# Fitting a two-helix binder to a PIN domain

The binder, a 75-residue miniprotein, covers a mostly helical surface of a PIN domain-containing protein, along with adjoining loops and a bit of strand. Structures and effects on binding alike are computational judgements, not measurements.

Target: MKLLLDTSFILELKKKNEMAIDALRRESEEAEDILVSSLTEYELLVGAYYLWLKKRDAGEKIWLDNLLTWLTVRELDERAIKRAAEIRAEALMEGVVLPDMDLLIAVTAEPPAKLLTFDEDHEKMKKLLEKKGVKVLFLNLKQS

Starting binder: MEKLEEELKELQEFPEVAKEFKKMFKELRKEAKESGDKDAERALRELRKVFVDFLIEFIDLLFEFLEALKEEEEE

Predicted complex (target, then binder):
Amino acid sequence: MKLLLDTSFILELKKKNEMAIDALRRESEEAEDILVSSLTEYELLVGAYYLWLKKRDAGEKIWLDNLLTWLTVRELDERAIKRAAEIRAEALMEGVVLPDMDLLIAVTAEPPAKLLTFDEDHEKMKKLLEKKGVKVLFLNLKQS
Amino acid sequence: MEKLEEELKELQEFPEVAKEFKKMFKELRKEAKESGDKDAERALRELRKVFVDFLIEFIDLLFEFLEALKEEEEE
């Protein structure tokens, strides 16, 4: 099983959130690989470049570059795009429009995969993702 | 500056360690897949556990390094 960390999870790791750290330790024990989507890399880079342009502060870029040496950055391939399209079409049949960025991130890993996230938008698409072999572990900051 | 130099020195070792872990994972994963060896599969799980422990430690050190850098700039 591949472990996929989304943008929200990475940001909580950066904050040293104990829920994120504990989940990473627990869930990685049987993981084949620890992945991040290139779309998550994009989102984090936007923040890093914005900070540099605004304050000439390279701290976010340094943090991101060093973190990513530990993880496998995965690009969206044709199979992931088809998985996302099928899920989005199924949601439309139910009258639901899913957020595209969250959906594309969630299907980046080849199934079987488990997504670690603090973003409830991923939890809302959980059932559709599970049909395609992507489990969602939603960590709720409000439940503590 | 001495504080920054110490933190940077420690940080420089971890990225090379991560690269070596990735190489070992590739080698062991290939061996386990080709042979079906249960000992190789157990070794992979133990290696992953150690890898994650180093990653978490690295995140902590990186946080400390960046905090130290802020203190130098805010003087």
């Amino acid at each position: 099983m591949k472990l996929l960390l989304d943008t929200s999870f990475i940001l909580e790791l950066k904050k040293k959130n104990e829920m994120a750290i504990d989940a990473l330790r627990r869930e990685s024990e049987e993981a084949e690989d620890i992945l991040v989507s290139s779309l998550t890399e994009y989102e984090l880079l936007v923040g890093a470049y914005y900070l540099w342009l605004k304050k000439r502060d390279a701290g976010e870029k340094i943090w991101l570059d060093n973190l990513l040496t530990w993880l496998t950055v995965r690009e969206l391939d044709e199979r992931a795009i088809k998985r996302a399209a099928e899920i989005r079409a199924e949601a439309l049949m139910e009258g639901v429009v899913l957020p595209d960025m969250d959906l594309l991130i969630a299907v980046t890993a080849e199934p079987p995969a488990k997504l670690l996230t603090f973003d409830e938008d991923h939890e809302k698409m959980k059932k559709l993702l599970e049909k395609k072999g992507v489990k969602v572990l939603f960590l709720n900051l409000k439940q503590s | 500056m001495e504080k920054l130099e110490e933190e940077l020195k420690e940080l420089q070792e971890f990225p090379e360690v991560a690269k070596e872990f990735k190489k070992m994972f590739k080698e062991l994963r290939k061996e386990a897949k080709e042979s079906g060896d249960k000992d190789a599969e157990r070794a992979l799980r133990e290696l992953r556990k150690v890898f994650v422990d180093f990653l978490i430690e690295f995140i902590d050190l990186l946080f400390e390094f960046l905090e130290a850098l802020k203190e130098e700039e805010e003087e």

Mutations are always in the binder, and each variant is built on, and compared with, the best design so far.

## W70 and the surrounding surface

Problem: F14 and A18 in helix 1 rest on target W70. How does F14Y+A18F affect affinity?

Solution: Predicted affinity decreases, and no reliable pose emerges. The added bulk may crowd the tryptophan.

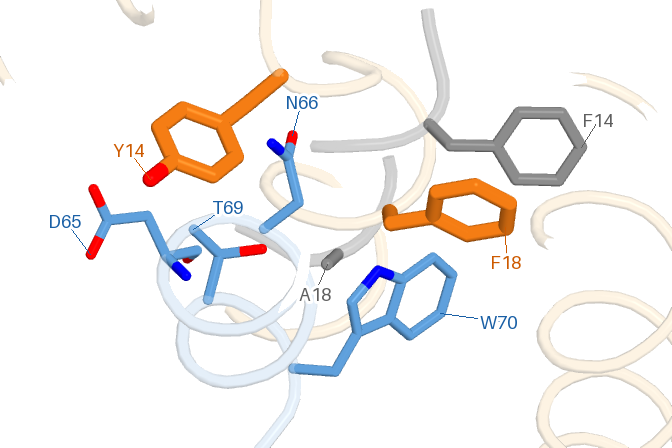
F14Y+A18F overlaid on the earlier pose near target N66, T69 and W70, with old side chains gray, new ones orange and target residues blue. Each close-up shows one of several predicted models, with close polar atoms joined by dashes; the discussion ignores those that don't recur across predictions.

Problem: K22 lies against target W70 and hydrogen-bonds to the T69 and L71 backbone; R45 grazes target E29 and E30. Does K22H+R45H favour complex formation?

Solution: It is predicted to disfavour it, leaving the pose uncertain. Histidine may be too short for lysine's backbone bonds.

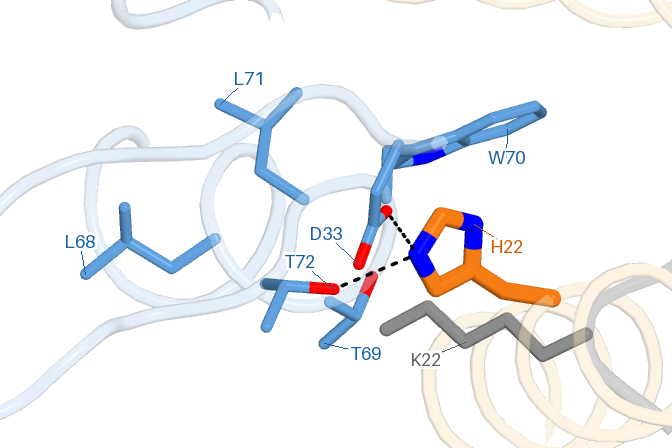
K22H beside target T69, W70 and L71.

Problem: R48 hydrogen-bonds to the backbone of target A31 and E32, and I59 contacts target L67. Does binding rise after R48L+I59K?

Solution: No, predicted binding falls steeply, with no dependable placement. A charge facing leucine is a plausible culprit.

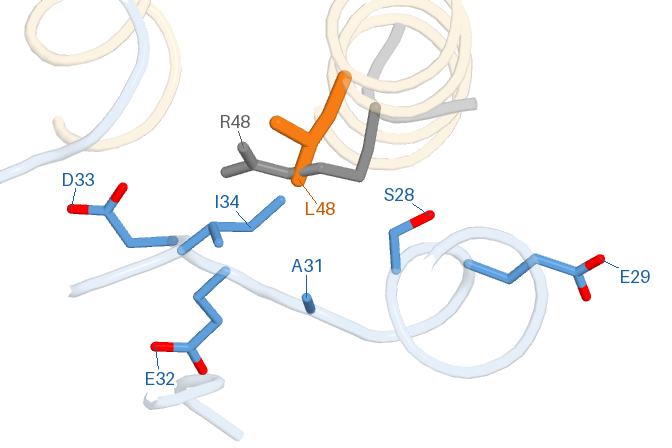
R48L near target A31, E32 and I34.

Problem: F54 and F58 both meet target W70, and F58 also touches N66. Could F54K+F58R weaken the interaction?

Solution: Yes, the predicted weakening is large and the docking unclear. Two charged side chains probably replace a nonpolar cover poorly.

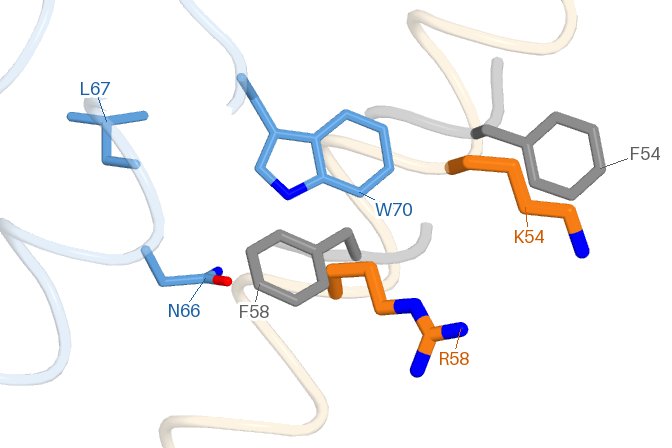
F54K+F58R by target N66, L67 and W70.

Problem: F14 touches target W70, while I56 sits against target I21 and R25. What does F14L+I56A do to recognition?

Solution: Modelled recognition suffers badly, and no convincing pose remains. Both side chains shrink, probably leaving gaps.

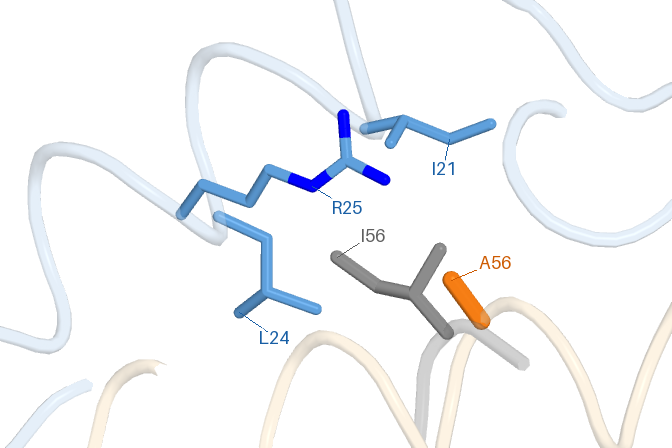
I56A facing target I21, L24 and R25.

Problem: F51 and F58 flank target W70. Is F51R+F58Y an upgrade for binding?

Solution: No, it is a predicted downgrade, without a trustworthy pose. Added polarity may suit this greasy pocket poorly.

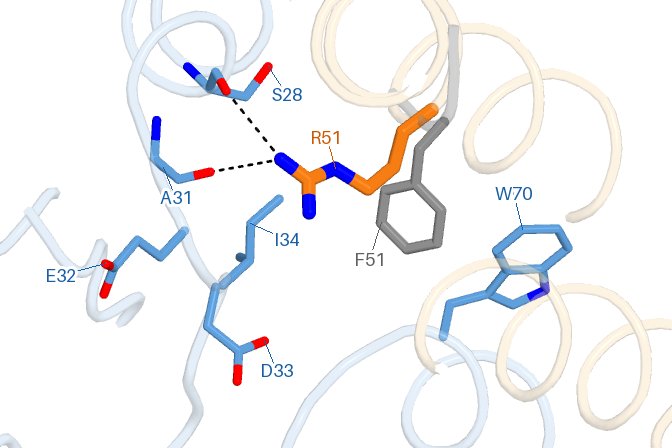
F51R near target I34 and W70.

Problem: L55 also lines the pocket for target W70. Evaluate the effect of L55V+F58L on affinity.

Solution: Computed affinity decreases and placement is unresolved. Both replacements stay hydrophobic, suggesting that size and shape matter too.

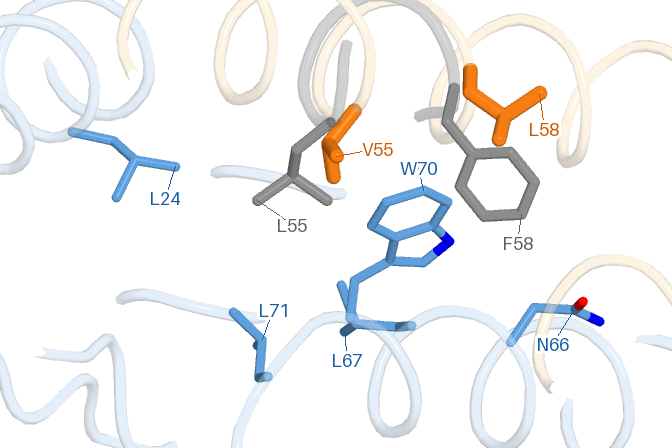
L55V+F58L around target L67, W70 and L71.

## The acidic loop and the central helices

Problem: R29 hydrogen-bonds to the backbone of target E32, and D53 forms a salt bridge with target R25. Is complex formation favoured by R29W+D53E?

Solution: Favoured, by prediction, so both mutations carry forward. W29 lies on target A31 and E32, while the longer E53 keeps the bridge and also packs against R25. Either added surface could help.

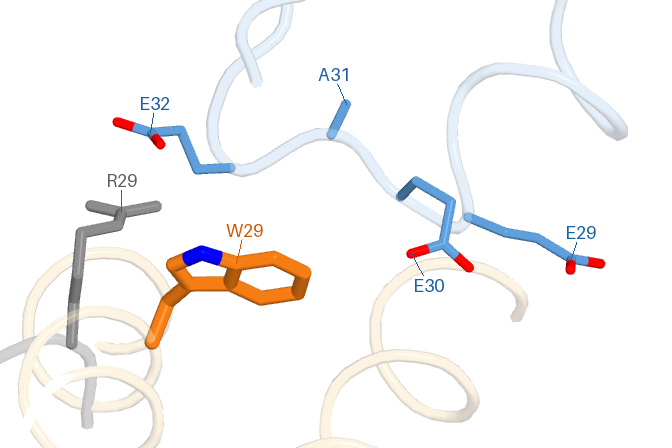
R29W beside target A31 and E32.

Problem: I59 now touches target L13 and L67, and L66 covers target G59 and W63. Determine whether binding rises after I59K+L66A.

Solution: No, it is predicted to fall sharply. K59 turns to target K14 and W63, bonding to the K14 backbone, and A66 meets target I62. Abandoning the two leucines probably costs more than that bond repays.

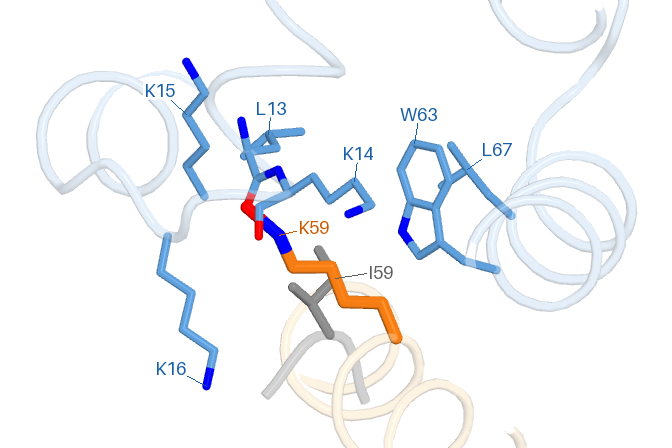
I59K among target L13, K14, W63 and L67.

Problem: K22 holds the backbone of target T69 and L71, and L62 leans on target W63. Could K22H+L62A weaken the interaction?

Solution: Yes, greatly, in the prediction. H22 loses the hydrogen bonds and A62 makes no lasting contact; either loss could be responsible.

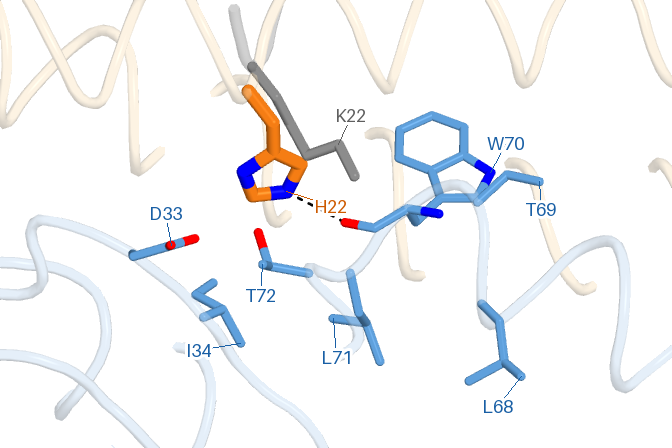
K22H near target T69, W70, L71 and T72.

Problem: F51 and L55 both press on target W70. How does F51I+L55F change recognition?

Solution: Predicted recognition suffers. F55 spreads over target L24, L67, W70 and L71, but I51 only brushes W70. Extra bulk at one position apparently cannot replace the ring at the other.

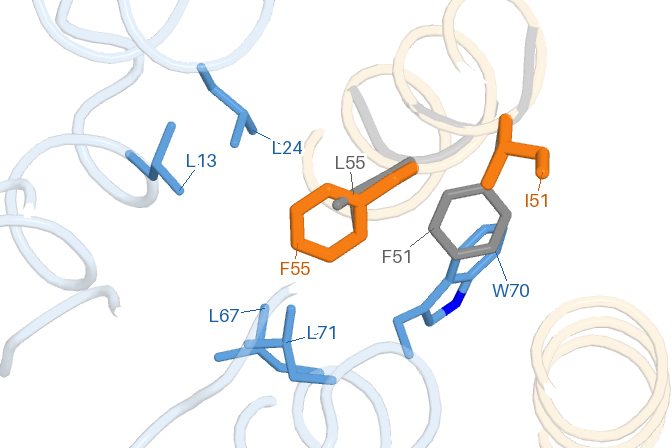
F51I+L55F by target L24, L67, W70 and L71.

Problem: P15 touches target N66 and T69; R48 now lies on target S28 and I34 and bonds to the E32 backbone. Is P15R+R48M an upgrade?

Solution: Yes, a predicted upgrade, and both are kept. M48 retains the packing without the hydrogen bond, R15 only skims its neighbours, and binder K33 gains a salt bridge to target E32. Removing proline may steady helix 1, but the contacts give no clear explanation.

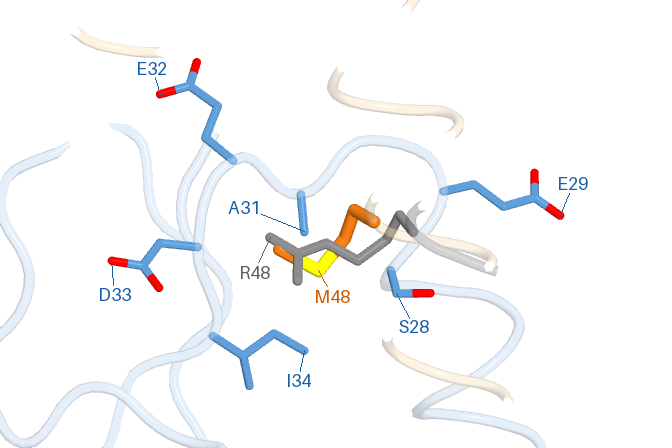
R48M beside target S28, E32 and I34.

## Helix 2 between W70 and W63

Problem: L55 contacts target W70, and L62 contacts target W63 and N66. What happens to affinity with L55E+L62T?

Solution: Predicted affinity drops heavily, and no credible pose is found. Polar groups against the tryptophans probably lose their water with little in return.

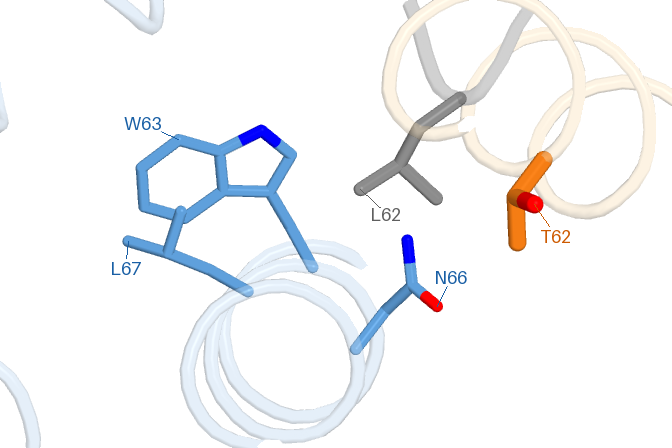
L62T near target W63, N66 and L67.

Problem: F54 borders target W70, and L66 rests on target I62 and W63. Is complex formation favoured or disfavoured by F54L+L66K?

Solution: Neither, in the prediction, so the pair is set aside. L54 still reaches W70. K66 pairs with target E60 but approaches target K14, so attraction and repulsion may cancel.

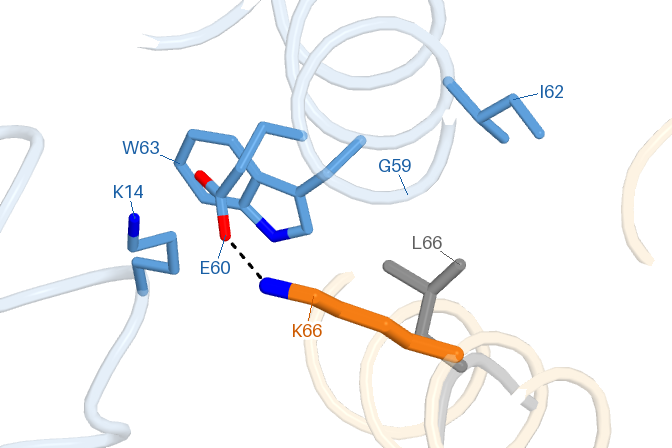
L66K near target K14, E60 and W63.

Problem: L55 meets target W70, and F63 lies along target K16. Does binding rise after L55I+F63I?

Solution: No, predicted binding stays flat, and neither is kept. Each isoleucine retains its predecessor's partner, suggesting that similar nonpolar bulk suffices.

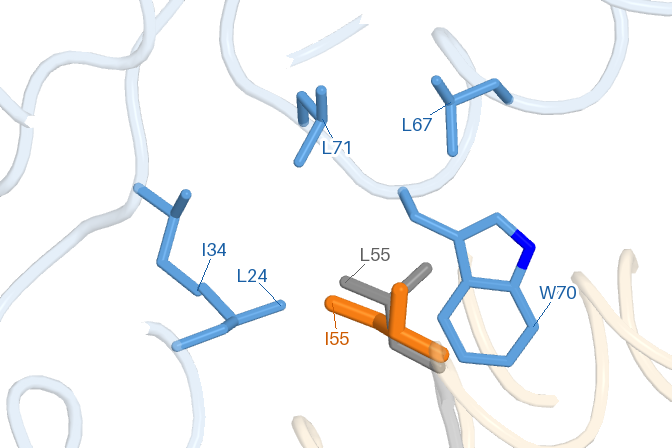
L55I facing target L24, L67 and W70.

Problem: F54 touches target W70, and I59 touches target L13 and L67. Could F54L+I59L weaken the interaction?

Solution: Unlikely; it is expected to strengthen it, and both carry forward. L54 stays on W70 while L59 shifts to target W63. The earlier neutral pair containing F54L hints that L59 helps, without isolating it.

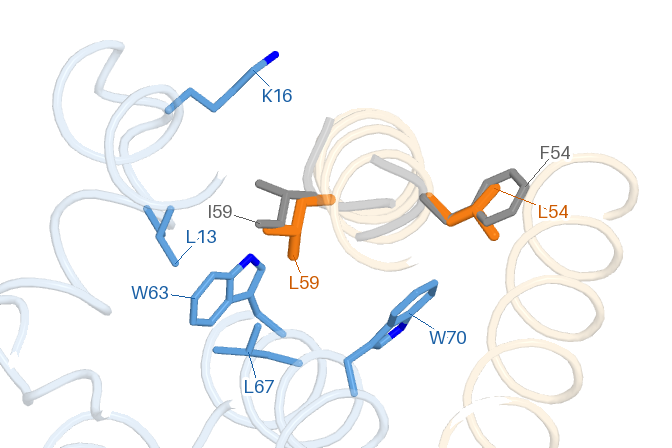
F54L+I59L among target L13, W63, L67 and W70.

## The rim of the interface

Problem: K22 bonds to the target backbone on either side of W70, and K70 grazes target D57. How does K22R+K70R affect recognition?

Solution: Modelled recognition looks essentially the same, so neither is adopted. R22 keeps those bonds and adds one to target T72; R70 forms a salt bridge with D57. Water may compete away the benefit.

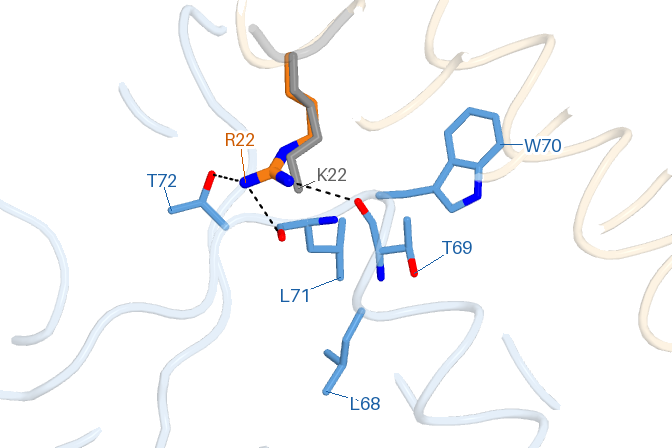
K22R beside target T69, L71 and T72.

Problem: F63 lies against target K16, while E75, at the binder's tail, has no stable partner. Is F63D+E75Q an upgrade?

Solution: Yes, it is a computed upgrade, and both stay. D63 joins binder D60 in pairing with K16. Q75 remains free of steady contact, so the new salt bridge is the likelier cause.

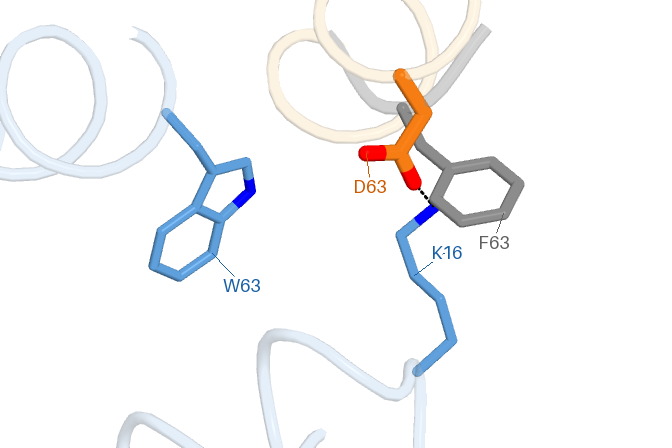
F63D near target K16 and W63.

Problem: I56 contacts target I21 and R25, and K70 skims target D57. Evaluate the effect of I56L+K70R on affinity.

Solution: There is no discernible predicted effect, and the pair is dropped. L56 keeps both partners, while R70 again bridges to D57, perhaps too exposed to matter.

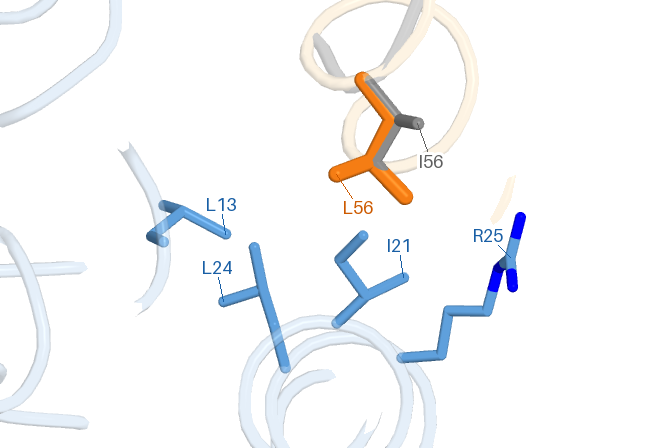
I56L beside target I21, L24 and R25.

## The whole interface

The best design overall carries P15R+R29W+R48M+D53E+F54L+I59L+F63D+E75Q. Its interface is confidently modelled, and its predicted binding is far better than the starting binder's.

Final binder: MEKLEEELKELQEFREVAKEFKKMFKELWKEAKESGDKDAERALRELMKVFVELLIEFLDLLDEFLEALKEEEEQ

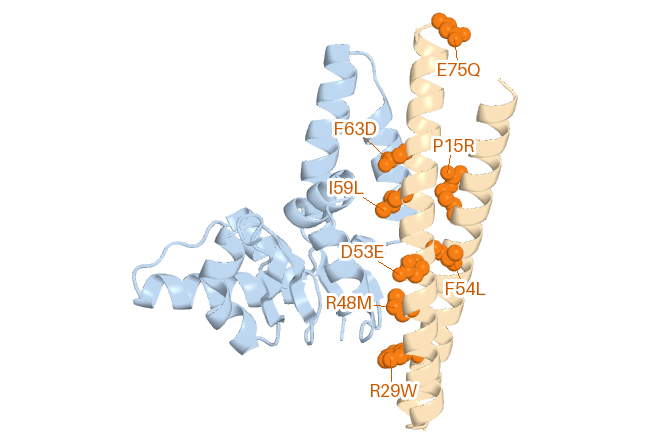
The final complex, with the target pale blue, the binder pale orange and mutated side chains as orange spheres.

The predictions favour a close, nonpolar enclosure of target W70: binder F14, F51 and F58, small A18, leucine at 54, and leucine or isoleucine at 55. Binder position 22 suits lysine or arginine, long enough to bond to the nearby target backbone. Leucines at 59 and 62 cover target W63, and isoleucine or leucine at 56 covers target I21 and R25.

Around that core, they favour acidic binder residues at 53, facing target R25, and at 60 and 63, facing target K16. Binder W29 and M48 fit the target stretch from S28 to I34, though each arrives with a second mutation. Since every variant changes two positions, these preferences are inferences.

The predictions argue against putting charges into the hydrophobic core, trimming its side chains to alanine, crowding W70, or placing histidine at binder position 22. An extra salt bridge on the rim, such as the one to target D57, need not improve predicted binding.